The starting design is a 64-residue minibinder of three helices, set against a SEC-C domain-containing protein from Eubacteriaceae.

Target sequence: MSLYADWKQTIEDNSQTAAGQRAFWDGFCEREKHIYEDLLGRQEARVTGTVAAFAKKYAMPETEILGFLDGISESLTNAPPTLDEVTADREWILDIDWEKLYWNMVKVPAPWLYELPQWEGILSADRRKAIYKKCRARNTVIKEQKVGRNDPCPCGSGKKYKKCCGRI

Starting design: DDDDDDEDAIEILEDLLEELEENATESVRSKVIKFIRYLIRTGLDEYPRIASLYQQLFKLLFRQ

The predicted pose of the binder on its target:
């Protein structure tokens, strides 16, 4: 019944074939990318809106705006919207943390987003390179410890490393 | 030097499958959805080992 439940249903409905799933995600990712191009281009960290207003502005179904809100929720300085409580006309505020946003785009990874040229107006090339290297190094630390994620944990518990000392 | 992307994806998929089986919270489902978008956008979902794990994960994603 919530827009967020409808978004999840939309994903499931569009996943009946491999071709349909690819078309759906390619389309959504391009439309969502347009939102980010606009937000990054404006360089204003504080964004207010409603689902209805954003859907109209970016020519997207309202359910896809929930996909956008889900995607940006961990990249804010303020409390994110509670997705199951978001309705078409309820106002939300996104106080964007640009460094968290860049980090999370690299972490996914989402090169079609973190390579956007609009980032040049927000974070210096040196800062973006530093975040990228730190994020990628974090992702490879487990391998470089010479302990595979599925290997027995060196602590002697008998558990896999990823379930014990290597828990993310 | 970095043909590790498919091996990394396999490890992440195994972790997500296990998390979803043990504790199917909305936070876990959100992580799964974001990673699925990555796999499909980059074409990694076409690799046979990844496709197999992906199908298992997808079945669990929309369980109650």
């Amino acid at each position: 019944m919530s827009l967020y439940a409808d978004w999840k249903q939309t994903i499931e409905d569009n996943s009946q074939t491999a071709a349909g799933q690819r078309a759906f995600w390619d389309g959504f990712c391009e439309r969502e990318k347009h939102i980010y191009e606009d937000l990054l281009g404006r360089q204003e960290a504080r964004v207010t809106g409603t689902v209805a207003a954003f859907a109209k502005k970016y020519a997207m179904p309202e359910t896809e705006i929930l996909g956008f809100l889900d995607g940006i929720s961990e990249s804010l300085t303020n409390a994110p919207p509670t997705l199951d409580e978001v309705t078409a006309d309820r106002e939300w505020i996104l106080d964007i943390d640009w460094e968290k946003l860049y980090w999370n785009m690299v972490k996914v990874p989402a090169p079609w987003l973190y390579e956007l040229p609009q980032w040049e107006g927000i974070l210096s090339a040196d800062r973006r390179k530093a975040i990228y290297k730190k994020c990628r190094a974090r992702n490879t630390v487990i391998k470089e410890q010479k302990v595979g994620r599925n290997d027995p944990c060196p602590c002697g518990s008998g558990k896999k490393y990823k379930k014990c000392c290597g828990r993310i | 030097d970095d043909d590790d992307d498919d091996e990394d994806a396999i490890e992440i998929l195994e972790d997500l499958l296990e998390e979803l089986e043990e504790n199917a919270t909305e936070s876990v489902r959100s992580k799964v959805i974001k990673f699925i978008r990555y796999l499909i956008r980059t074409g990694l979902d076409e690799y046979p080992r990844i496709a197999s794990l992906y199908q298992q994960l997808f079945k669990l994603l929309f369980r109650q």

The binder's second helix lies across target W25, F28 and C29, with polar contacts along its edges. Its acidic first helix faces basic residues near the target's C-terminus, and its third helix rests against the target's first helical stretch. Every structure and binding outcome here is computed, and none comes from experiment. Each mutant is made from the best design so far, the incumbent, and compared with it. Residues belong to the binder unless marked as the target's.

## Mutant 1: E11->R

E11, in the first helix, leans against target R149 and forms a salt bridge with it. The predicted outcome of E11->R is a complex about as stable as before. The arginine gives up the bridge and lies against target K143. Since even a charge reversal is tolerated, this ion pair probably contributes little.

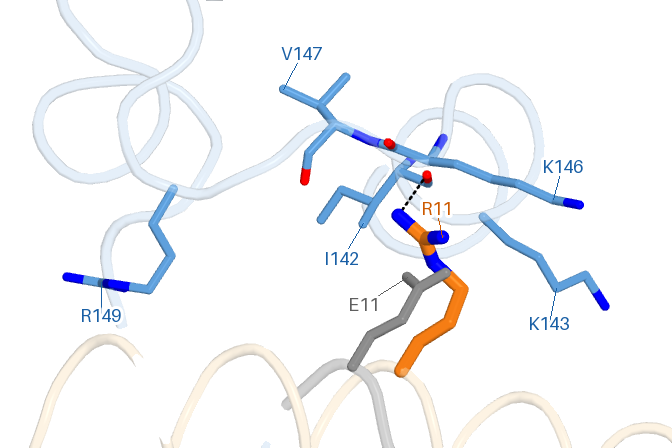
E11->R near target K143 and R149, with the old side chain in gray, the new one in orange and target residues in blue. The close-ups each come from a single predicted structure, whose polar contacts are dashed; the discussion ignores those that don't recur across predictions.

## Mutant 2: D15->N

One turn along, D15 forms salt bridges with target R149 and K162. D15->N leaves the binder's predicted hold about as it was. The neutral amide finds no lasting partner, the binder shifts, and I33 loses touch with target W25. These bridges also seem dispensable, perhaps because water competes well for exposed charges.

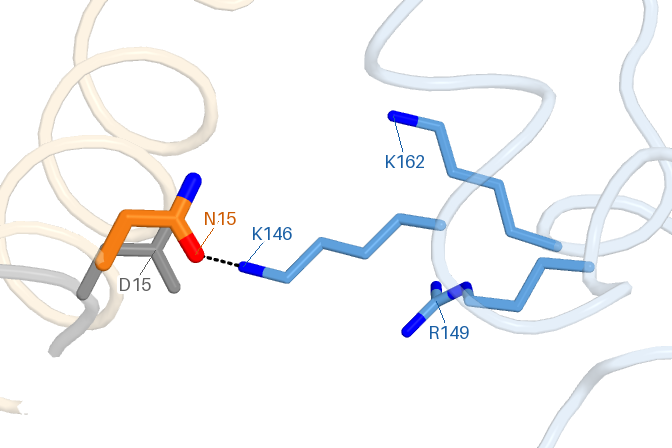
D15->N beside target K146, R149 and K162.

## Mutant 3: Y54->L

Y54, in the third helix, rests against target Q21 and hydrogen bonds to it. The modeled complex suggests that Y54->L makes little difference to binding. The shorter leucine makes no consistent contact with the target, so the tyrosine's interactions appear optional.

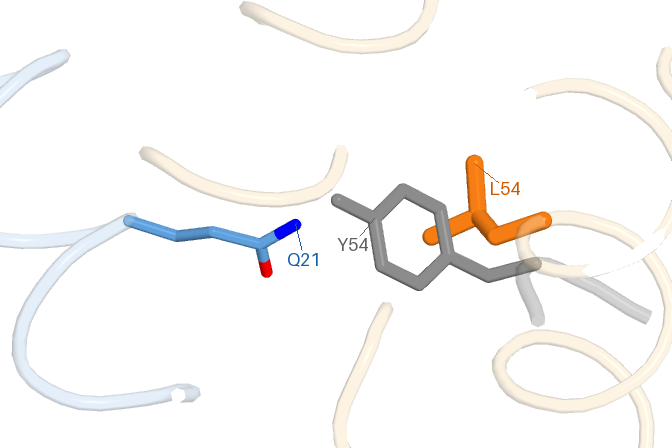
Y54->L beside target Q21.

## Mutant 4: I36->S

I36, in the second helix, only grazes target W25. I36->S is expected to leave binding much as it is. Though smaller, the serine sits against target W25, a contact that brings no evident gain. The starting design remains the incumbent.

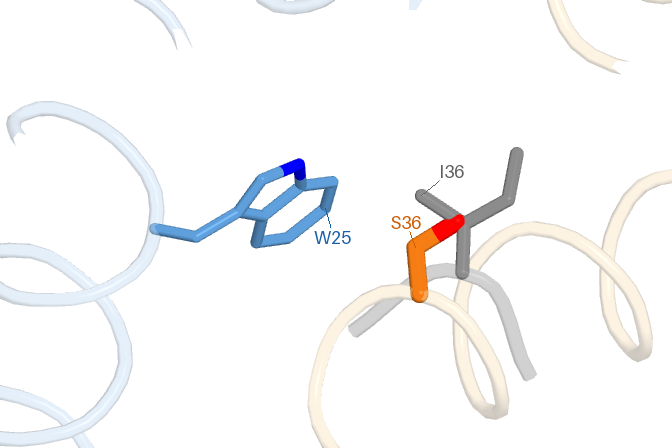
I36->S beside target W25.

## Mutant 5: R29->F

R29, early in the second helix, has no persistent partner on the target. R29->F is predicted to stabilize the complex. The ring settles against target K8 and I11. Elsewhere, I36 meets target W25, R41 hydrogen bonds to the backbone of target D26, and E26 approaches the similarly charged target D84.

The likely gain is burial, since a broad nonpolar ring can cover an isoleucine and the hydrocarbon stem of a lysine. This mutant becomes the incumbent.

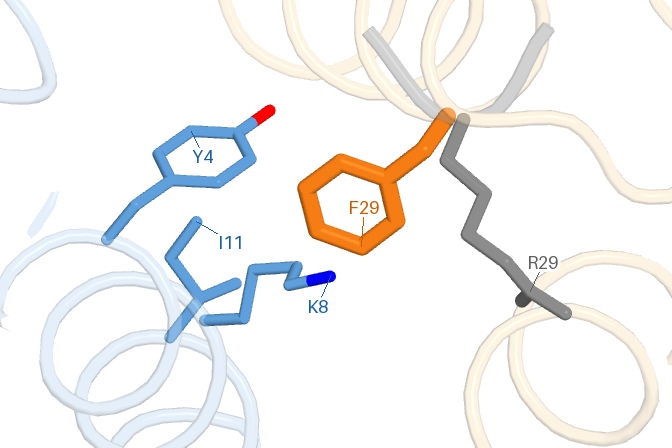
R29->F among target Y4, K8 and I11.

## Mutant 6: D8->N and R37->F

D8, in the first helix, forms a salt bridge with target K143. R37, midway along the second helix, lies over target W25, F28 and C29 and pairs with target E32. Together, D8->N and R37->F loosen the predicted hold.

N8 still touches target K143 and F37 still touches target W25 and F28, but both bridges disappear, and K31 comes near target R167, another positive charge. Leaving target E32 unpaired is a plausible cost, though the two changes cannot be separated.

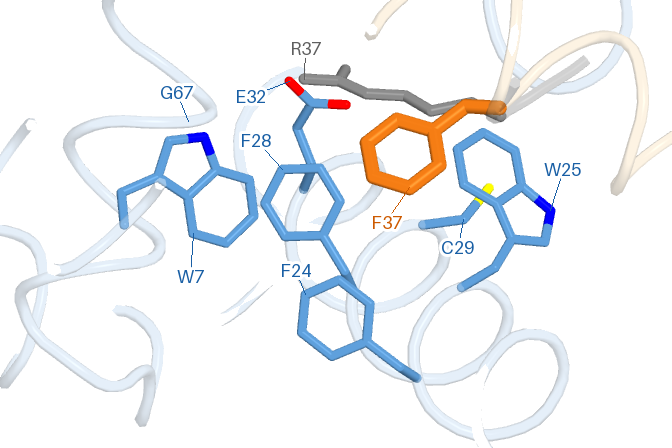
R37->F near target W25, F28, C29 and E32.

## Mutant 7: K34->T and Q64->E

K34, in the second helix, rests against target G71, and the terminal Q64 hydrogen bonds to target E12. The modeled complex suggests that K34->T with Q64->E leaves binding essentially unchanged. The threonine touches target V108 instead, while the glutamate loses contact with the target. Neither original contact seems essential, and the incumbent stays.

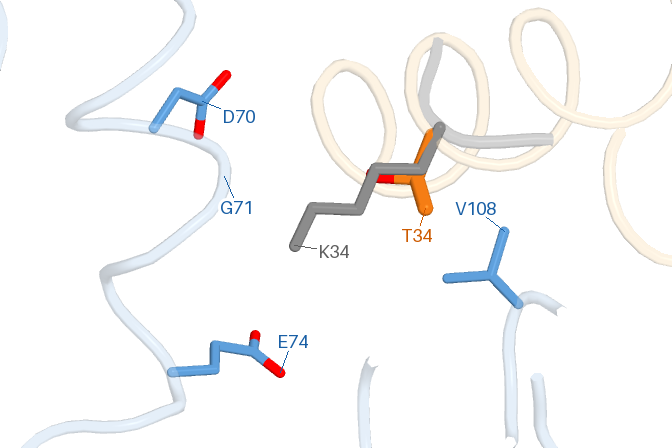
K34->T near target G71 and V108.

## Mutant 8: F29->M and E46->Q

F29 covers target K8 and I11, while E46, in the loop after the second helix, forms a salt bridge with target R22. F29->M with E46->Q is expected to weaken binding. The methionine only brushes target K8, and the glutamine touches target R22 without an ion pair. A flexible chain may replace a flat ring poorly, but the lost charge could also be responsible.

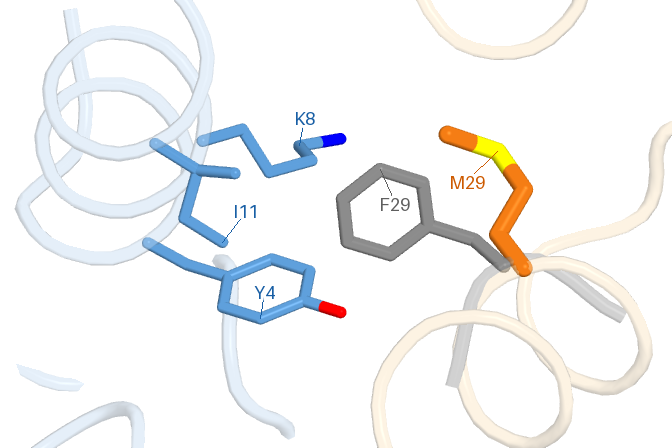
F29->M among target Y4, K8 and I11.

## Mutant 9: I40->F

I40, late in the second helix, sits against target Q21, R22 and W25. The predicted outcome of I40->F is a more stable complex. The phenylalanine keeps the same neighbors, and its larger, wholly nonpolar side chain probably fills the space between them better.

The surroundings adjust too: K34 reaches target V108, R37 reaches target W112, and F58 moves from target E12 to target Q21, which Y54 releases. F40 joins F29 in the incumbent.

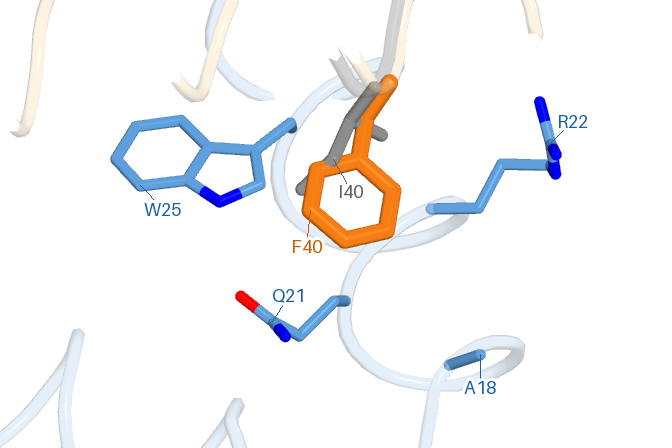
I40->F among target Q21, R22 and W25.

## Mutant 10: R37->K

R37 now touches target W25, F28, C29 and W112 and retains its salt bridge with target E32. R37->K tightens the predicted hold. The lysine keeps all these partners, and R41 loses its hydrogen bond to the backbone of target D26, so the contacts do not explain the gain. Possibly the slimmer cation fits more easily among the aromatic rings. K37 is carried forward.

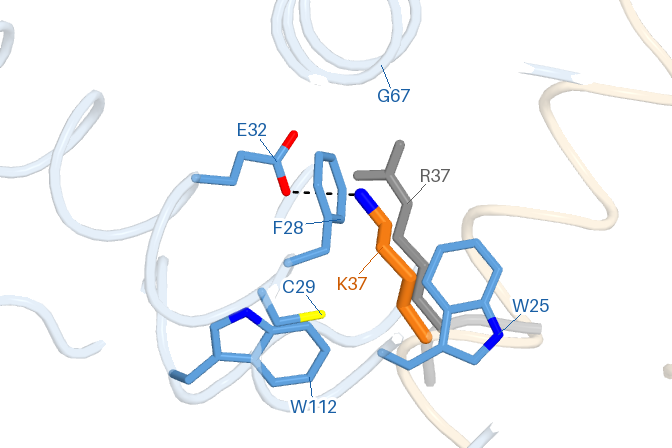
R37->K among target W25, F28, E32 and W112.

## Mutant 11: Y38->L

Next along the helix, Y38 lies against target P109 and W112. The modeled complex suggests that Y38->L loosens binding. The leucine touches target V108 and P109, but neither it nor K37 reaches target W112. Aromatic rings stack well against proline and tryptophan, and leucine is probably too short to span this pair.

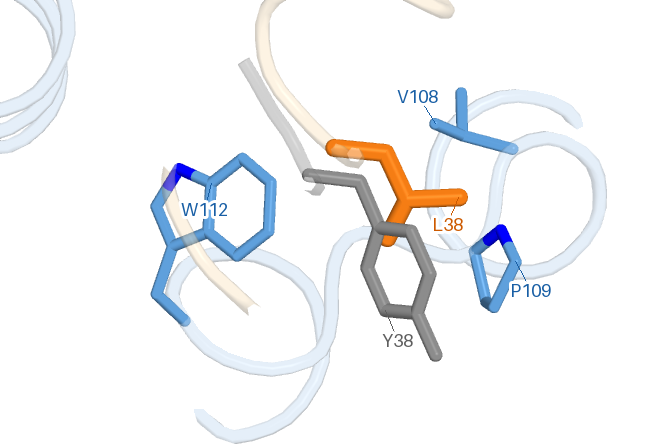
Y38->L near target V108, P109 and W112.

## Mutant 12: F40->Y and F62->I

F40 sits among target Q21, R22 and W25, and F62, in the third helix, covers target K8, I11 and E12. F40->Y with F62->I is expected to weaken binding.

The tyrosine keeps its neighbors and adds a hydrogen bond to target Q21, which Y54 also regains. The isoleucine retains only target E12, although F58 reaches target I11. Lost coverage at position 62 or the cost of burying a hydroxyl at position 40 could account for the result.

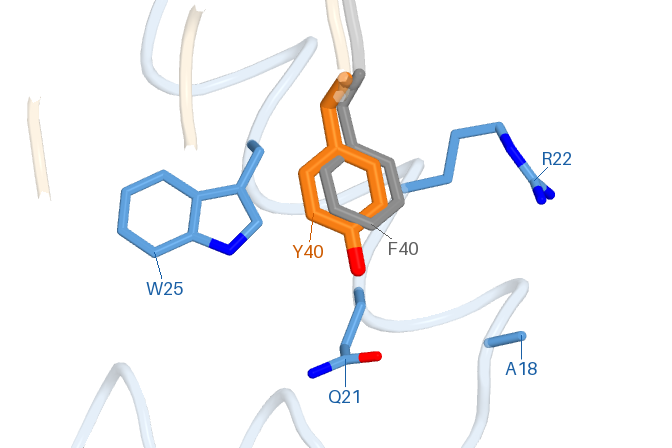
F40->Y among target Q21, R22 and W25.

## Mutant 13: F29->V

In the present incumbent, F29 rests against target Y4 and K8. F29->V is predicted to destabilize the complex. The valine scarcely reaches either residue, while I33 loses target W25 and K37 loses target W112. Nonpolar character alone appears insufficient here without the ring's size and reach.

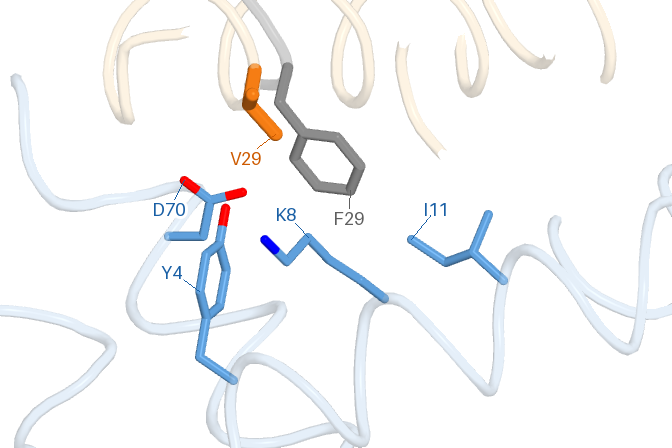
F29->V near target Y4, K8 and I11.

## Mutant 14: F29->E

The same ring, lying on target Y4 and K8, is now exchanged for an acid. F29->E leaves the predicted hold far looser. The glutamate forms a salt bridge with target K8, but the binder shifts. I33 parts from target W25 and K37 from target W112, even as Y54 and F58 pick up contacts. An ion pair seems a poor substitute for the surface the ring buries.

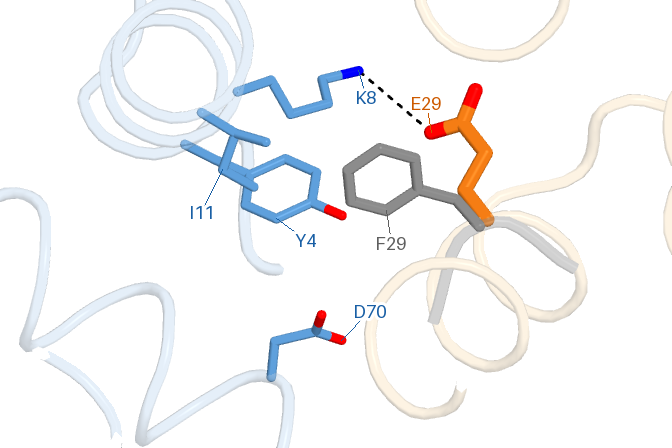
F29->E near target Y4, K8 and D70.

## Mutant 15: S30->N and D45->N

S30, in the second helix, hydrogen bonds to target D70, and D45, in the following loop, forms a salt bridge with target R22. The modeled complex suggests that S30->N with D45->N greatly loosens binding.

N30 bonds to both the side chain and backbone of target D70, and N45 keeps a hydrogen bond to target R22. These contacts hardly explain so large a loss. Crowding at position 30 and the missing charge at position 45 are both possible causes.

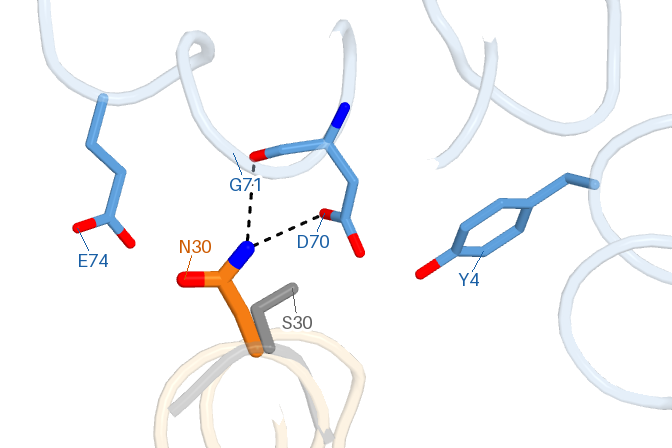
S30->N near target D70, G71 and E74.

## Mutant 16: K34->V and F40->S

K34 touches target G71 and V108, and F40 lies among target Q21, R22 and W25. K34->V with F40->S is expected to weaken binding severely. The valine keeps only target V108, the serine keeps only target W25, and K37 loses target W112. Since the similarly shaped threonine was tolerated at position 34, removal of the ring is the likelier cause, though this pair does not isolate it.

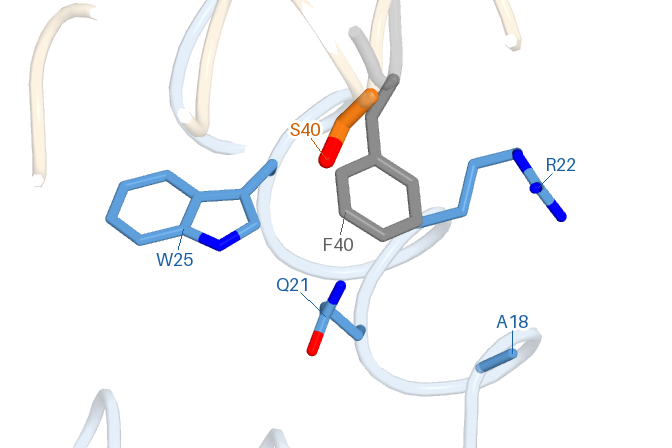
F40->S among target Q21, R22 and W25.

## Mutant 17: K34->S

K34, against target G71 and V108, is now changed alone. The predicted outcome of K34->S is a complex of about the same stability. The serine retains target V108, and R41 regains its hydrogen bond to the backbone of target D26. Position 34 apparently needs neither length nor charge, and the incumbent stays.

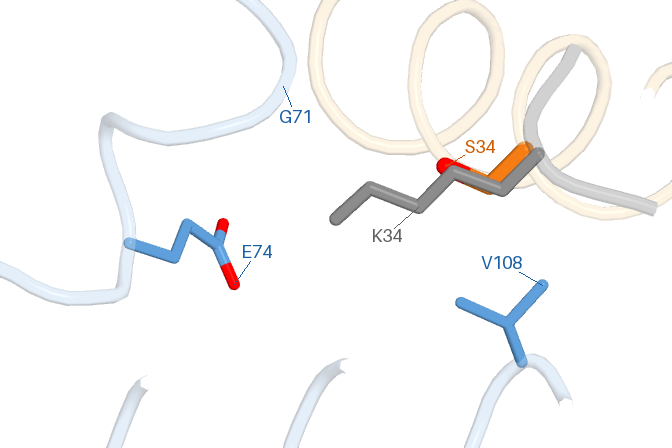
K34->S near target G71, E74 and V108.

## Mutant 18: D5->R and R41->M

D5, near the binder's N-terminus, makes no lasting contact with the target. R41, at the end of the second helix, lies against target C29 and W112 and pairs with target E30, but also sits near the positive target K33. Together, D5->R and R41->M tighten the predicted hold.

R5 likewise has no stable partner. M41 keeps target C29 and W112 while shedding both the salt bridge and the repulsion. A neutral side chain plausibly suits this nonpolar patch, although a longer-range effect of position 5 cannot be excluded. Both changes are kept.

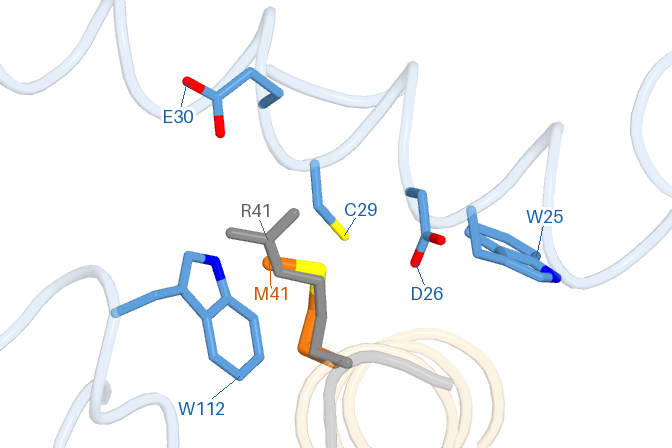
R41->M near target C29, E30 and W112.

## What the predictions favor

The best design carries D5->R, R29->F, R37->K, I40->F and R41->M. It is predicted to bind far better than the starting design, and its interface is modeled with confidence.

Final design: DDDDRDEDAIEILEDLLEELEENATESVFSKVIKFIKYLFMTGLDEYPRIASLYQQLFKLLFRQ

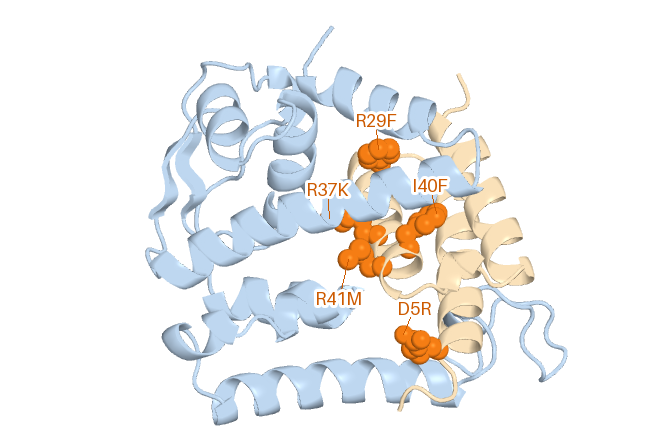
The whole final complex, with the target in pale blue, the binder in pale orange and side chains that differ from the start as orange spheres.

The second helix carries the interface. The predictions favor phenylalanine at position 29, against target Y4 and K8, and at position 40, among target Q21, R22 and W25. Between them, I33 covers target I11 and W25, and position 37 does best with a lysine that crosses the aromatic surface to pair with target E32. Tyrosine is preferred to leucine at position 38, over target P109 and W112, with methionine a good neighbor at position 41.

S30 against target D70, D45 against target R22 and F62 over target I11 are worth preserving, though each was changed only alongside another residue. Positions 11, 15, 34, 36, 54 and 64 tolerate change, and the first helix makes no lasting contact in the final model.

The predictions argue against small or charged side chains at position 29 and, less directly, against a small polar one at position 40 or an uncharged one at position 37. Above all, they discourage trading a well-seated ring for an extra salt bridge or hydrogen bond.